Biochemist: The target is a WYL domain-containing protein from Hahellaceae, possibly just one domain of it: MAPIIQALKHAIDNRHLLQLKYHGGFRLVEPQVLGVFDGRHQLLSYQLAGFSESGDVPGWRRFDLSDASDLTVLPVTFDGPRPTRFDEPVGWDEVLAVVH

The starting design is an 82-residue minibinder: MSDKELFEQLGKEDMSPEEVEEIVQVLQEMSDDEMKEIIKDNGDKYMKELSEKIEYYFDQGDRELAIRFVRLIVRIVRLKEQ

Predicted complex (target, then binder):
């Protein structure tokens, strides 16, 4: 867990895109907030492409890190925080990183 | 080759990495207006196909080609947000 937390903090601090596999498939995301939410390490991201159970892509997604695999920090960057979806980062138990 | 045919060519299974790179290069050099026209009716289909290429080329170990598809997706998303 610690190496993945460090990689995610690096990605958020430097505005790197991520790819990951989660609940049935590949996803390409802008990581926005990393922290502990509801007792679990979670990553709030804006998903640009890939699989979504709801079908609303691009859009906000919350990922439980215990369900994520093949998480890769990409050399492609994004412009910074997205101002939408105003229920992030409210209610976090602990915030470990926030994109600026 | 028409702009629509470029995306359809990417869907074919028998292409060498070099052939794919040539098509990606043409797509990367395409103007914003041309790209907007291509994606207005079939954007969801093309996004799905491009996502599959990212996954495929990472799985094959061709990181550079996979990243080119990532950049193309980012460009398309930004154009749709304008």
């Amino acid at each position: 867990m610690a190496p993945i937390i460090q990689a995610l903090k690096h990605a958020i601090d430097n505005r790197h895109l991520l790819q990951l596999k989660y609940h049935g498939g590949f996803r390409l995301v802008e990581p926005q907030v990393l922290g502990v939410f509801d007792g679990r390490h979670q990553l709030l991201s804006y998903q640009l492409a890939g699989f979504s159970e709801s079908g609303d892509v691009p859009g906000w997604r919350r990922f439980d890190l215990s369900d994520a695999s093949d998480l890769t920090v990409l050399p492609v960057t994004f412009d910074g925080p997205r101002p939408t979806r105003f229920d992030e980062p409210v209610g976090w138990d602990e915030v470990l990183a926030v994109v600026h | 080759m028409s702009d629509k045919e470029l995306f359809e060519q990417l869907g074919k299974e028998d292409m060498s990495p070099e052939e794919v790179e040539e098509i990606v290069q043409v797509l990367q050099e395409m103007s914003d207006d041309e790209m907007k026209e291509i994606i207005k009716d079939n954007g969801d289909k093309y996004m799905k196909e491009l996502s599959e290429k990212i996954e495929y080329y990472f799985d094959q170990g061709d990181r550079e080609l996979a990243i080119r598809f990532v950049r193309l997706i980012v460009r398309i998303v930004r154009l749709k947000e304008q």

Where do they meet?

Structural biologist: Every structure and binding outcome here is an in silico prediction, not a measurement. The binder's fourth and fifth helices lie against target strand residues Q19, F26, L28, L48 and A49, and neighbouring loops that include P58 and L74 to R82.

Biochemist: Take the starting design as parent. The first mutant is I23L+M47L+D62N. Only M47 reaches the target, grazing its L48 and A49. Would swapping improve predicted binding?

Structural biologist: No, it's a lateral change. None of the new residues makes steady contact, though binder S51 gains a hydrogen bond to the backbone of target G50.

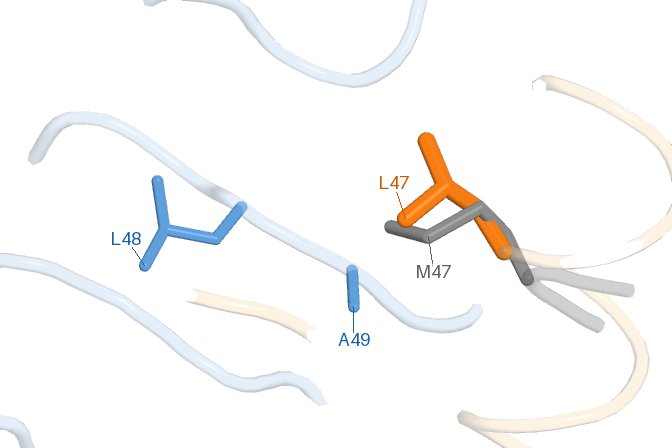
M47L beside target L48 and A49, with the old side chain gray, the new one orange and target residues blue. In every panel, a dashed line is a polar contact in that particular model; the text goes by what most predictions agree on, which may be fewer bonds.

Biochemist: Characterise M47I+S51I+I73Y. S51 brushes target F26, A49 and G50, while I73 rests on target L28 and A49.

Structural biologist: Greatly impaired binding is predicted. I47 makes no steady contact, I51 meets target A49, and Y73 keeps only target L28. Binder V70 loses target L28, and binder V77 loses target L48 and P58. The added bulk probably props the helices away.

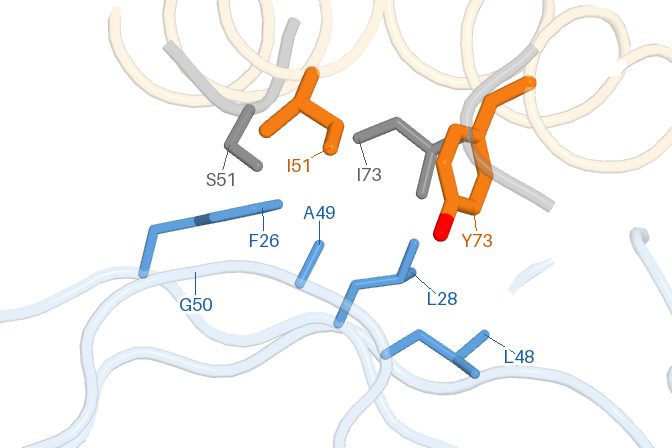
I73Y and S51I with target F26, L28, L48, A49 and G50.

Biochemist: I54 lies on target F26, R71 on target V76, and E81 pairs with target R82. True or false: I54M+R71L+E81S would favor binding.

Structural biologist: False; predicted binding is about the same. M54 shifts to target L28, L71 still covers target V76, and S81 gives up the salt bridge. Binder F58 picks up target F26 and binder D59 pairs with target K21, perhaps compensating.

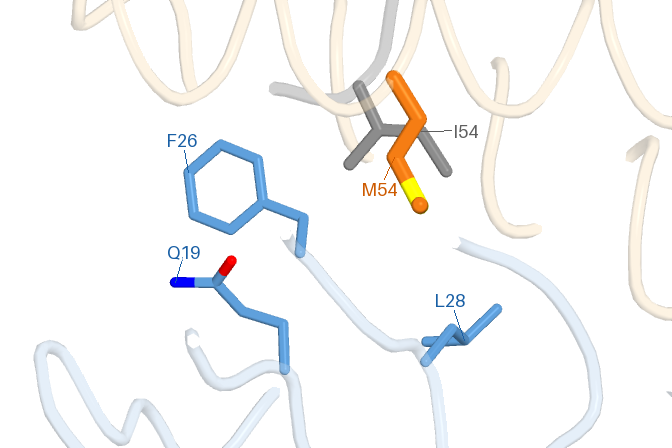
I54M with target Q19, F26 and L28.

Biochemist: E55 pairs with target K21 and leans on its F26, V77 sits against target L48 and P58, and R78 pairs with target D79. Would E55R+V77L+R78Q improve on the parent?

Structural biologist: No, a large predicted setback. No reliable binding arrangement emerges, so there are no contacts to interpret. Removing two charge pairs while enlarging a packed side chain could explain it.

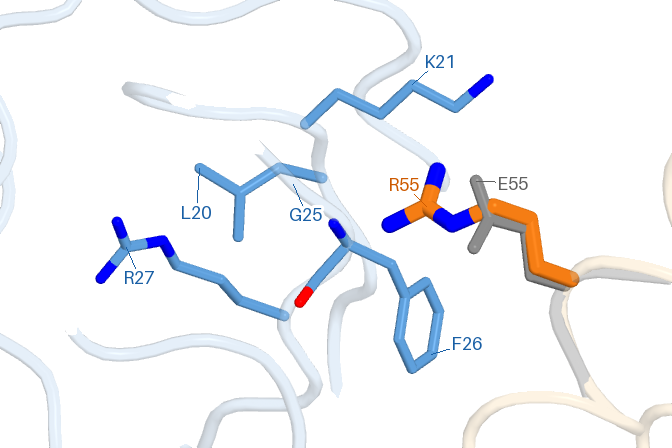
E55R laid onto the parent's pose, with target L20, K21, G25, F26 and R27.

Biochemist: What is the outcome of E55K+F58Y+E81A? Both glutamates form salt bridges, and F58 touches target Q19 and L74.

Structural biologist: Impaired binding, as modelled. Both bridges go, Y58 moves to target T72, and binder I54 loses target F26, though K55 keeps it. A lysine near target K21 may be unwelcome, but its effect isn't isolated.

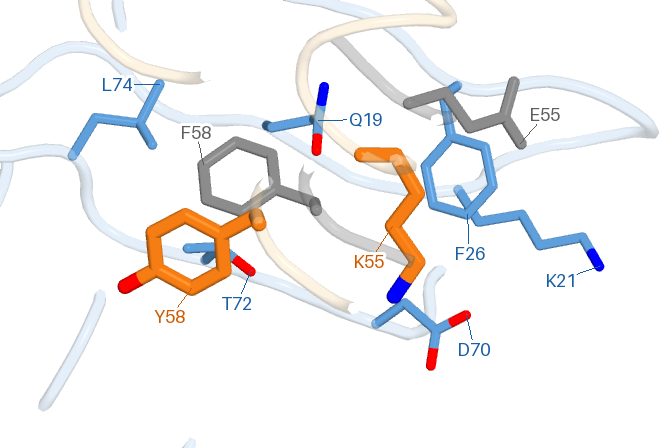
E55K and F58Y with target Q19, K21, F26, D70, T72 and L74.

Biochemist: E55D+I73M+R78L alters the partners of target K21, L28 and A49, and D79. It would favor binding: true or false?

Structural biologist: False; it is expected to disfavor binding strongly. D55 and M73 preserve the old contacts, but L78 cannot pair with target D79, and binder V77 loses target P58. I suspect the missing charge, or the longer methionine disturbing the fit.

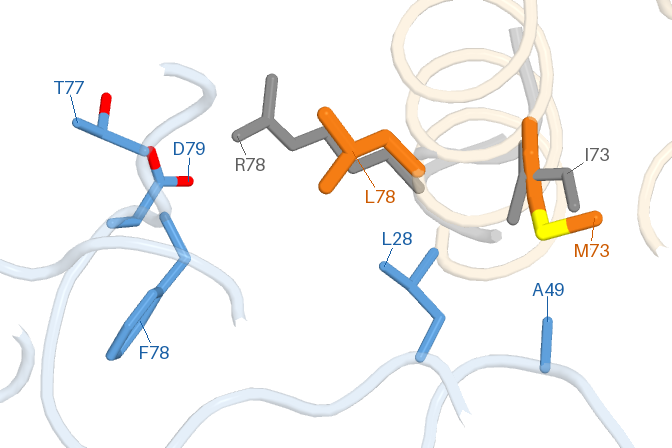
I73M and R78L with target L28, A49, T77, F78 and D79.

Biochemist: Would you trade the parent for S51A+D62N+I73V? S51 and I73 both border target A49, and D62 makes no steady contact.

Structural biologist: Yes, a predicted improvement, and it becomes the parent. A51 grazes the same residues as serine, N62 stays clear, and V73 keeps target L28 but releases A49. The contacts don't explain the gain, though small hydrophobic side chains may let the helices settle better.

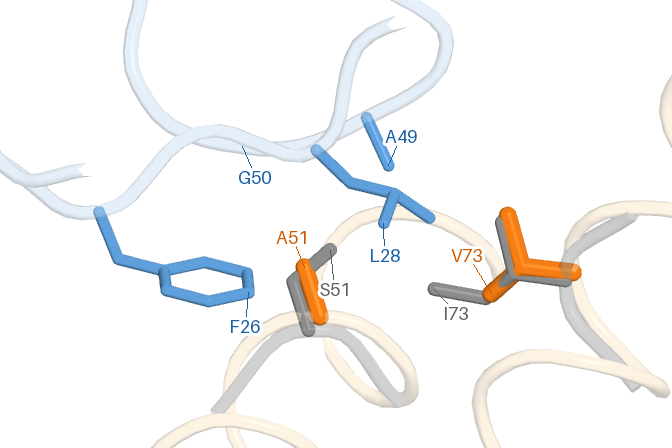
I73V and S51A with target F26, L28, A49 and G50.

Biochemist: Characterise D59M+I67S+R78K. In this parent, D59 skims target K21, I67 rests on target P75, and R78 pairs with target D79.

Structural biologist: Predicted binding is severely impaired, although K78 keeps the salt bridge. M59 makes no steady contact and S67 only brushes target P75 and V76. Binder F58 loses target Q19, and binder V70 loses target L74. Serine probably leaves that nonpolar loop poorly covered.

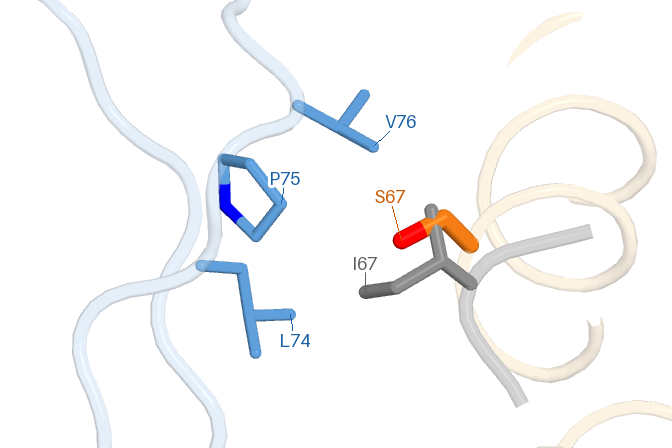
I67S with target L74, P75 and V76.

Biochemist: True or false: V77N+R78H+E81R would help. These positions meet target L48 and P58, D79, and R82, respectively.

Structural biologist: False; the prediction is weaker binding. N77 retains only target L48, H78 loses the bridge, and R81 puts positive charge beside target R82. Poorer packing and repulsion could both contribute.

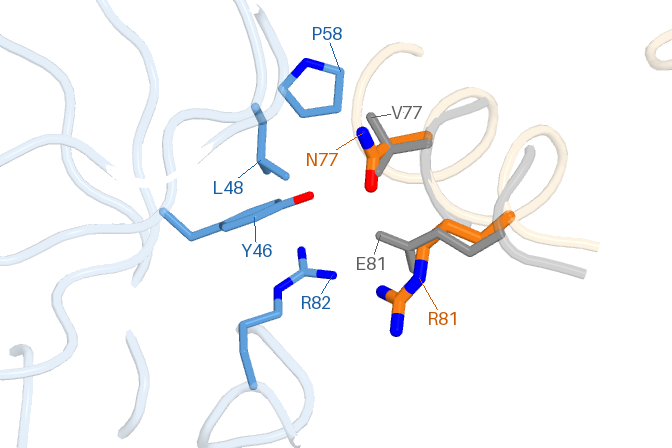
V77N and E81R with target Y46, L48, P58 and R82.

Biochemist: I54 covers target F26, F58 target Q19 and L74, and R71 target V76. Would I54M+F58S+R71W be an upgrade?

Structural biologist: No, a predicted setback. M54 touches target F26 and L28, W71 stays on target V76, and binder D59 pairs with target K21. S58 hydrogen-bonds to target Q19 but loses the ring's packing. That is my main suspect, since I54M appeared earlier without a net cost.

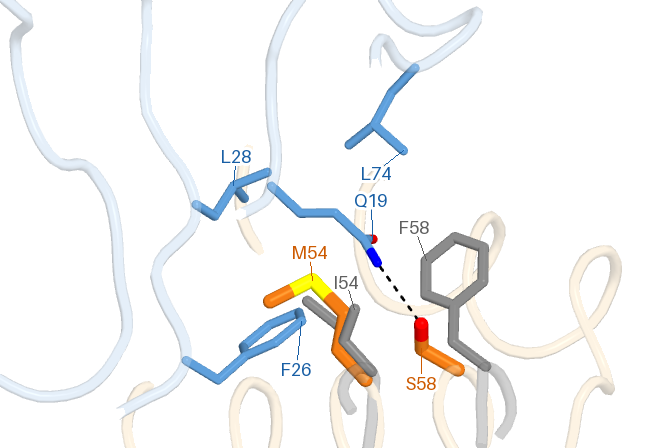
I54M and F58S with target Q19, F26, L28 and L74.

Biochemist: How does V77T+R78A+E81M fare? It replaces the valine on target L48 and P58, and the partners of target D79 and R82.

Structural biologist: Much weaker binding is expected. M81 lies against target Y46 and R82, but both bridges vanish and T77 merely grazes target L48. Threonine is about valine's size, so its hydroxyl may suit this greasy spot poorly.

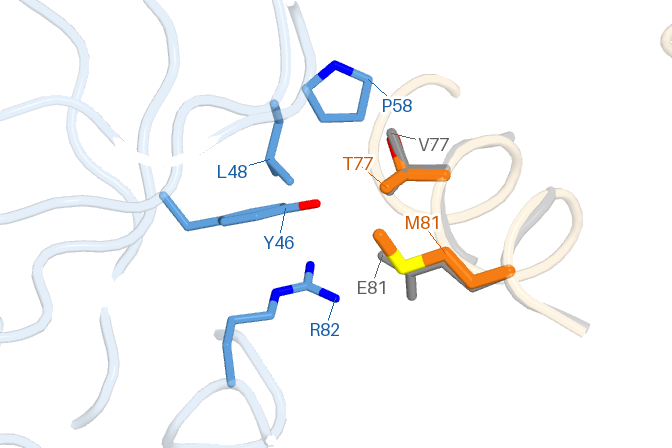
V77T and E81M with target Y46, L48, P58 and R82.

Biochemist: Y56 and K80 have no steady contacts, and R63 just reaches target V73 and P75. True or false: Y56K+R63F+K80I would favor binding.

Structural biologist: False; modelled binding is essentially unaffected. None of the replacements engages the target, which probably explains the tolerance. Binder D59 pairs with target K21 and binder I67 gains target V76, without a net benefit.

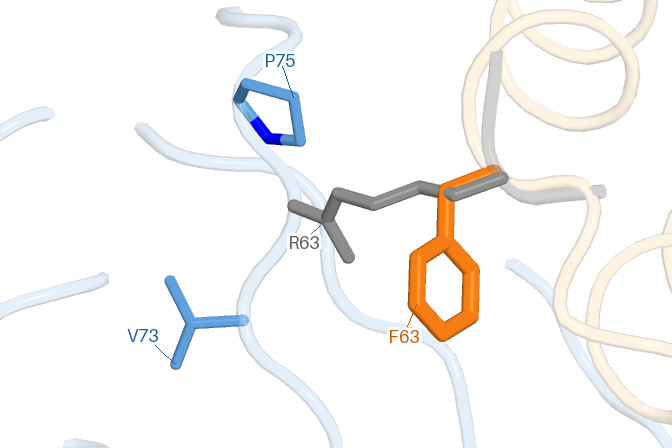
R63F with target V73 and P75.

Biochemist: Would switching to E55K+F58L+V77L improve matters? E55 lies on target F26, F58 on target Q19 and L74, and V77 on target L48 and P58.

Structural biologist: No, a large predicted setback, and the binder docks differently. K55 meets target V76 and hydrogen-bonds to the backbone of target T77. L58 lands on target L28 and L48, while L77 skims target T72, V73 and P75. Being hydrophobic is apparently not enough at 58 and 77, although the charge reversal may share the blame.

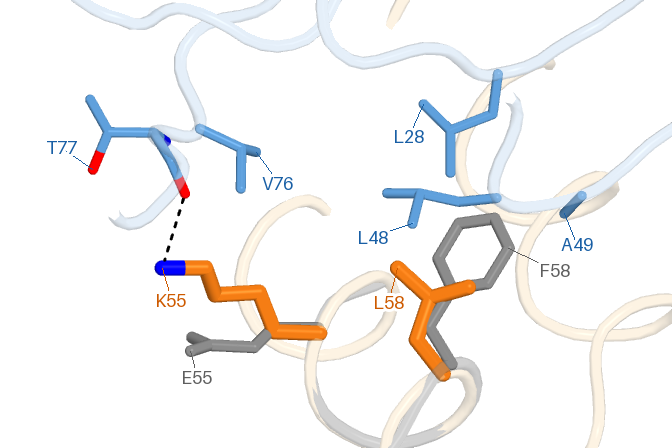
F58L and E55K with target L28, L48, A49, V76 and T77, the old binder laid onto the new pose.

Biochemist: Characterise E55D+V73I+E81Q. The old residues contact target F26, L28 and R82, respectively.

Structural biologist: Predicted binding is about unchanged. D55 keeps target F26 and pairs with its K21, I73 regains target A49, and Q81 hydrogen-bonds to target Y46 and R82, plausibly replacing the salt bridge. Isoleucine's return also cautions against crediting I73V alone for the earlier gain.

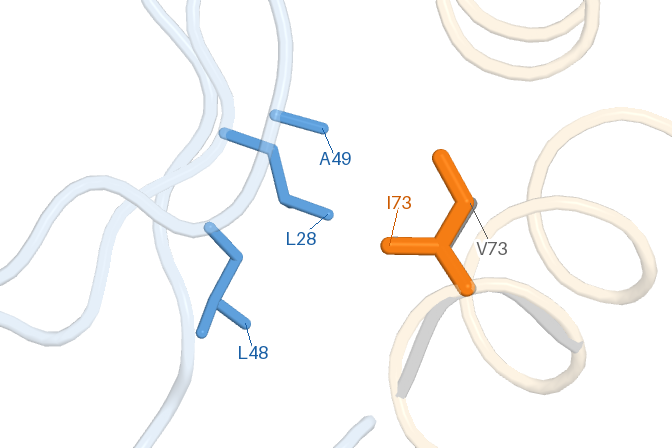
V73I with target L28, L48 and A49.

Biochemist: M47 grazes target L48 and A49, F58 covers target Q19 and L74, and V77 meets target L48 and P58. True or false: M47Q+F58I+V77A would help.

Structural biologist: False; it is predicted to hurt badly. Q47 and A77 only brush target L48, and I58 only brushes target Q19 and F26. Two packing residues shrink together, which likely leaves gaps.

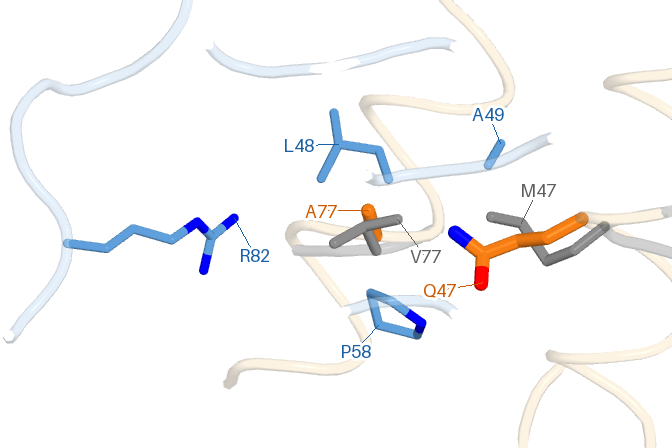
V77A and M47Q with target L48, A49, P58 and R82.

Biochemist: Would L27V+D59N+Q60N beat the parent? L27 and Q60 make no steady contact, and D59 lightly touches target K21.

Structural biologist: Yes, a predicted improvement, so it takes over as parent. None of the new residues contacts the target steadily, so the reason isn't evident. It may be an indirect effect on the binder's own helices.

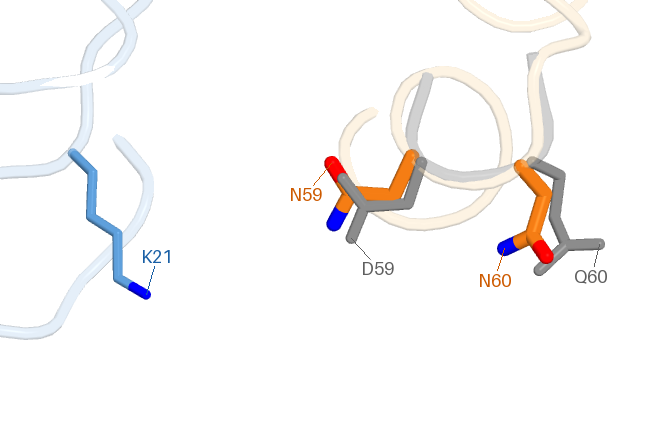
D59N and Q60N with target K21.

Biochemist: Which design is best overall?

Structural biologist: That one, carrying L27V+S51A+D59N+Q60N+D62N+I73V: MSDKELFEQLGKEDMSPEEVEEIVQVVQEMSDDEMKEIIKDNGDKYMKELAEKIEYYFNNGNRELAIRFVRLVVRIVRLKEQ

Its predicted binding is far better than the starting design's, and the interface is modelled confidently.

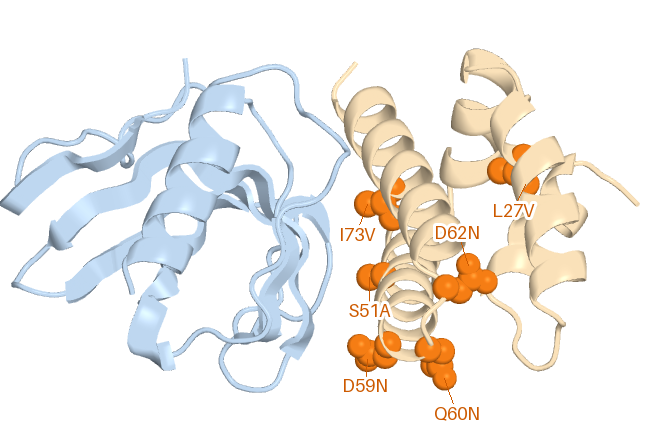
The whole final complex, target pale blue and binder pale orange, with side chains that differ from the start as orange spheres.

Biochemist: So what does this target want?

Structural biologist: The predictions favor a close-fitting hydrophobic face with charge pairs at its edge. On binder helix four, I54 and E55 cover target F26, and F58 ends up against target Q19 and T72. On helix five, I67 meets target P75, V70 spans target L28, L74 and V76, R71 lies on target V76, and V77 fits against target L48 and P58. Binder R78 and E81 pair with target D79 and R82.

Every mutant replacing binder F58, V77 or R78 fares worse, though always with accompanying changes, so keep those. The predictions also favor a small residue at binder position 51, an acid at 55, a hydrophobe at 67, and valine or isoleucine at 73. There is latitude for methionine at 54, leucine at 71, and serine or glutamine at 81. They disfavor bulk at 51 and 73, polar side chains at 67 and 77, and positive charge at 55 or 81, which face the target's own K21 and R82.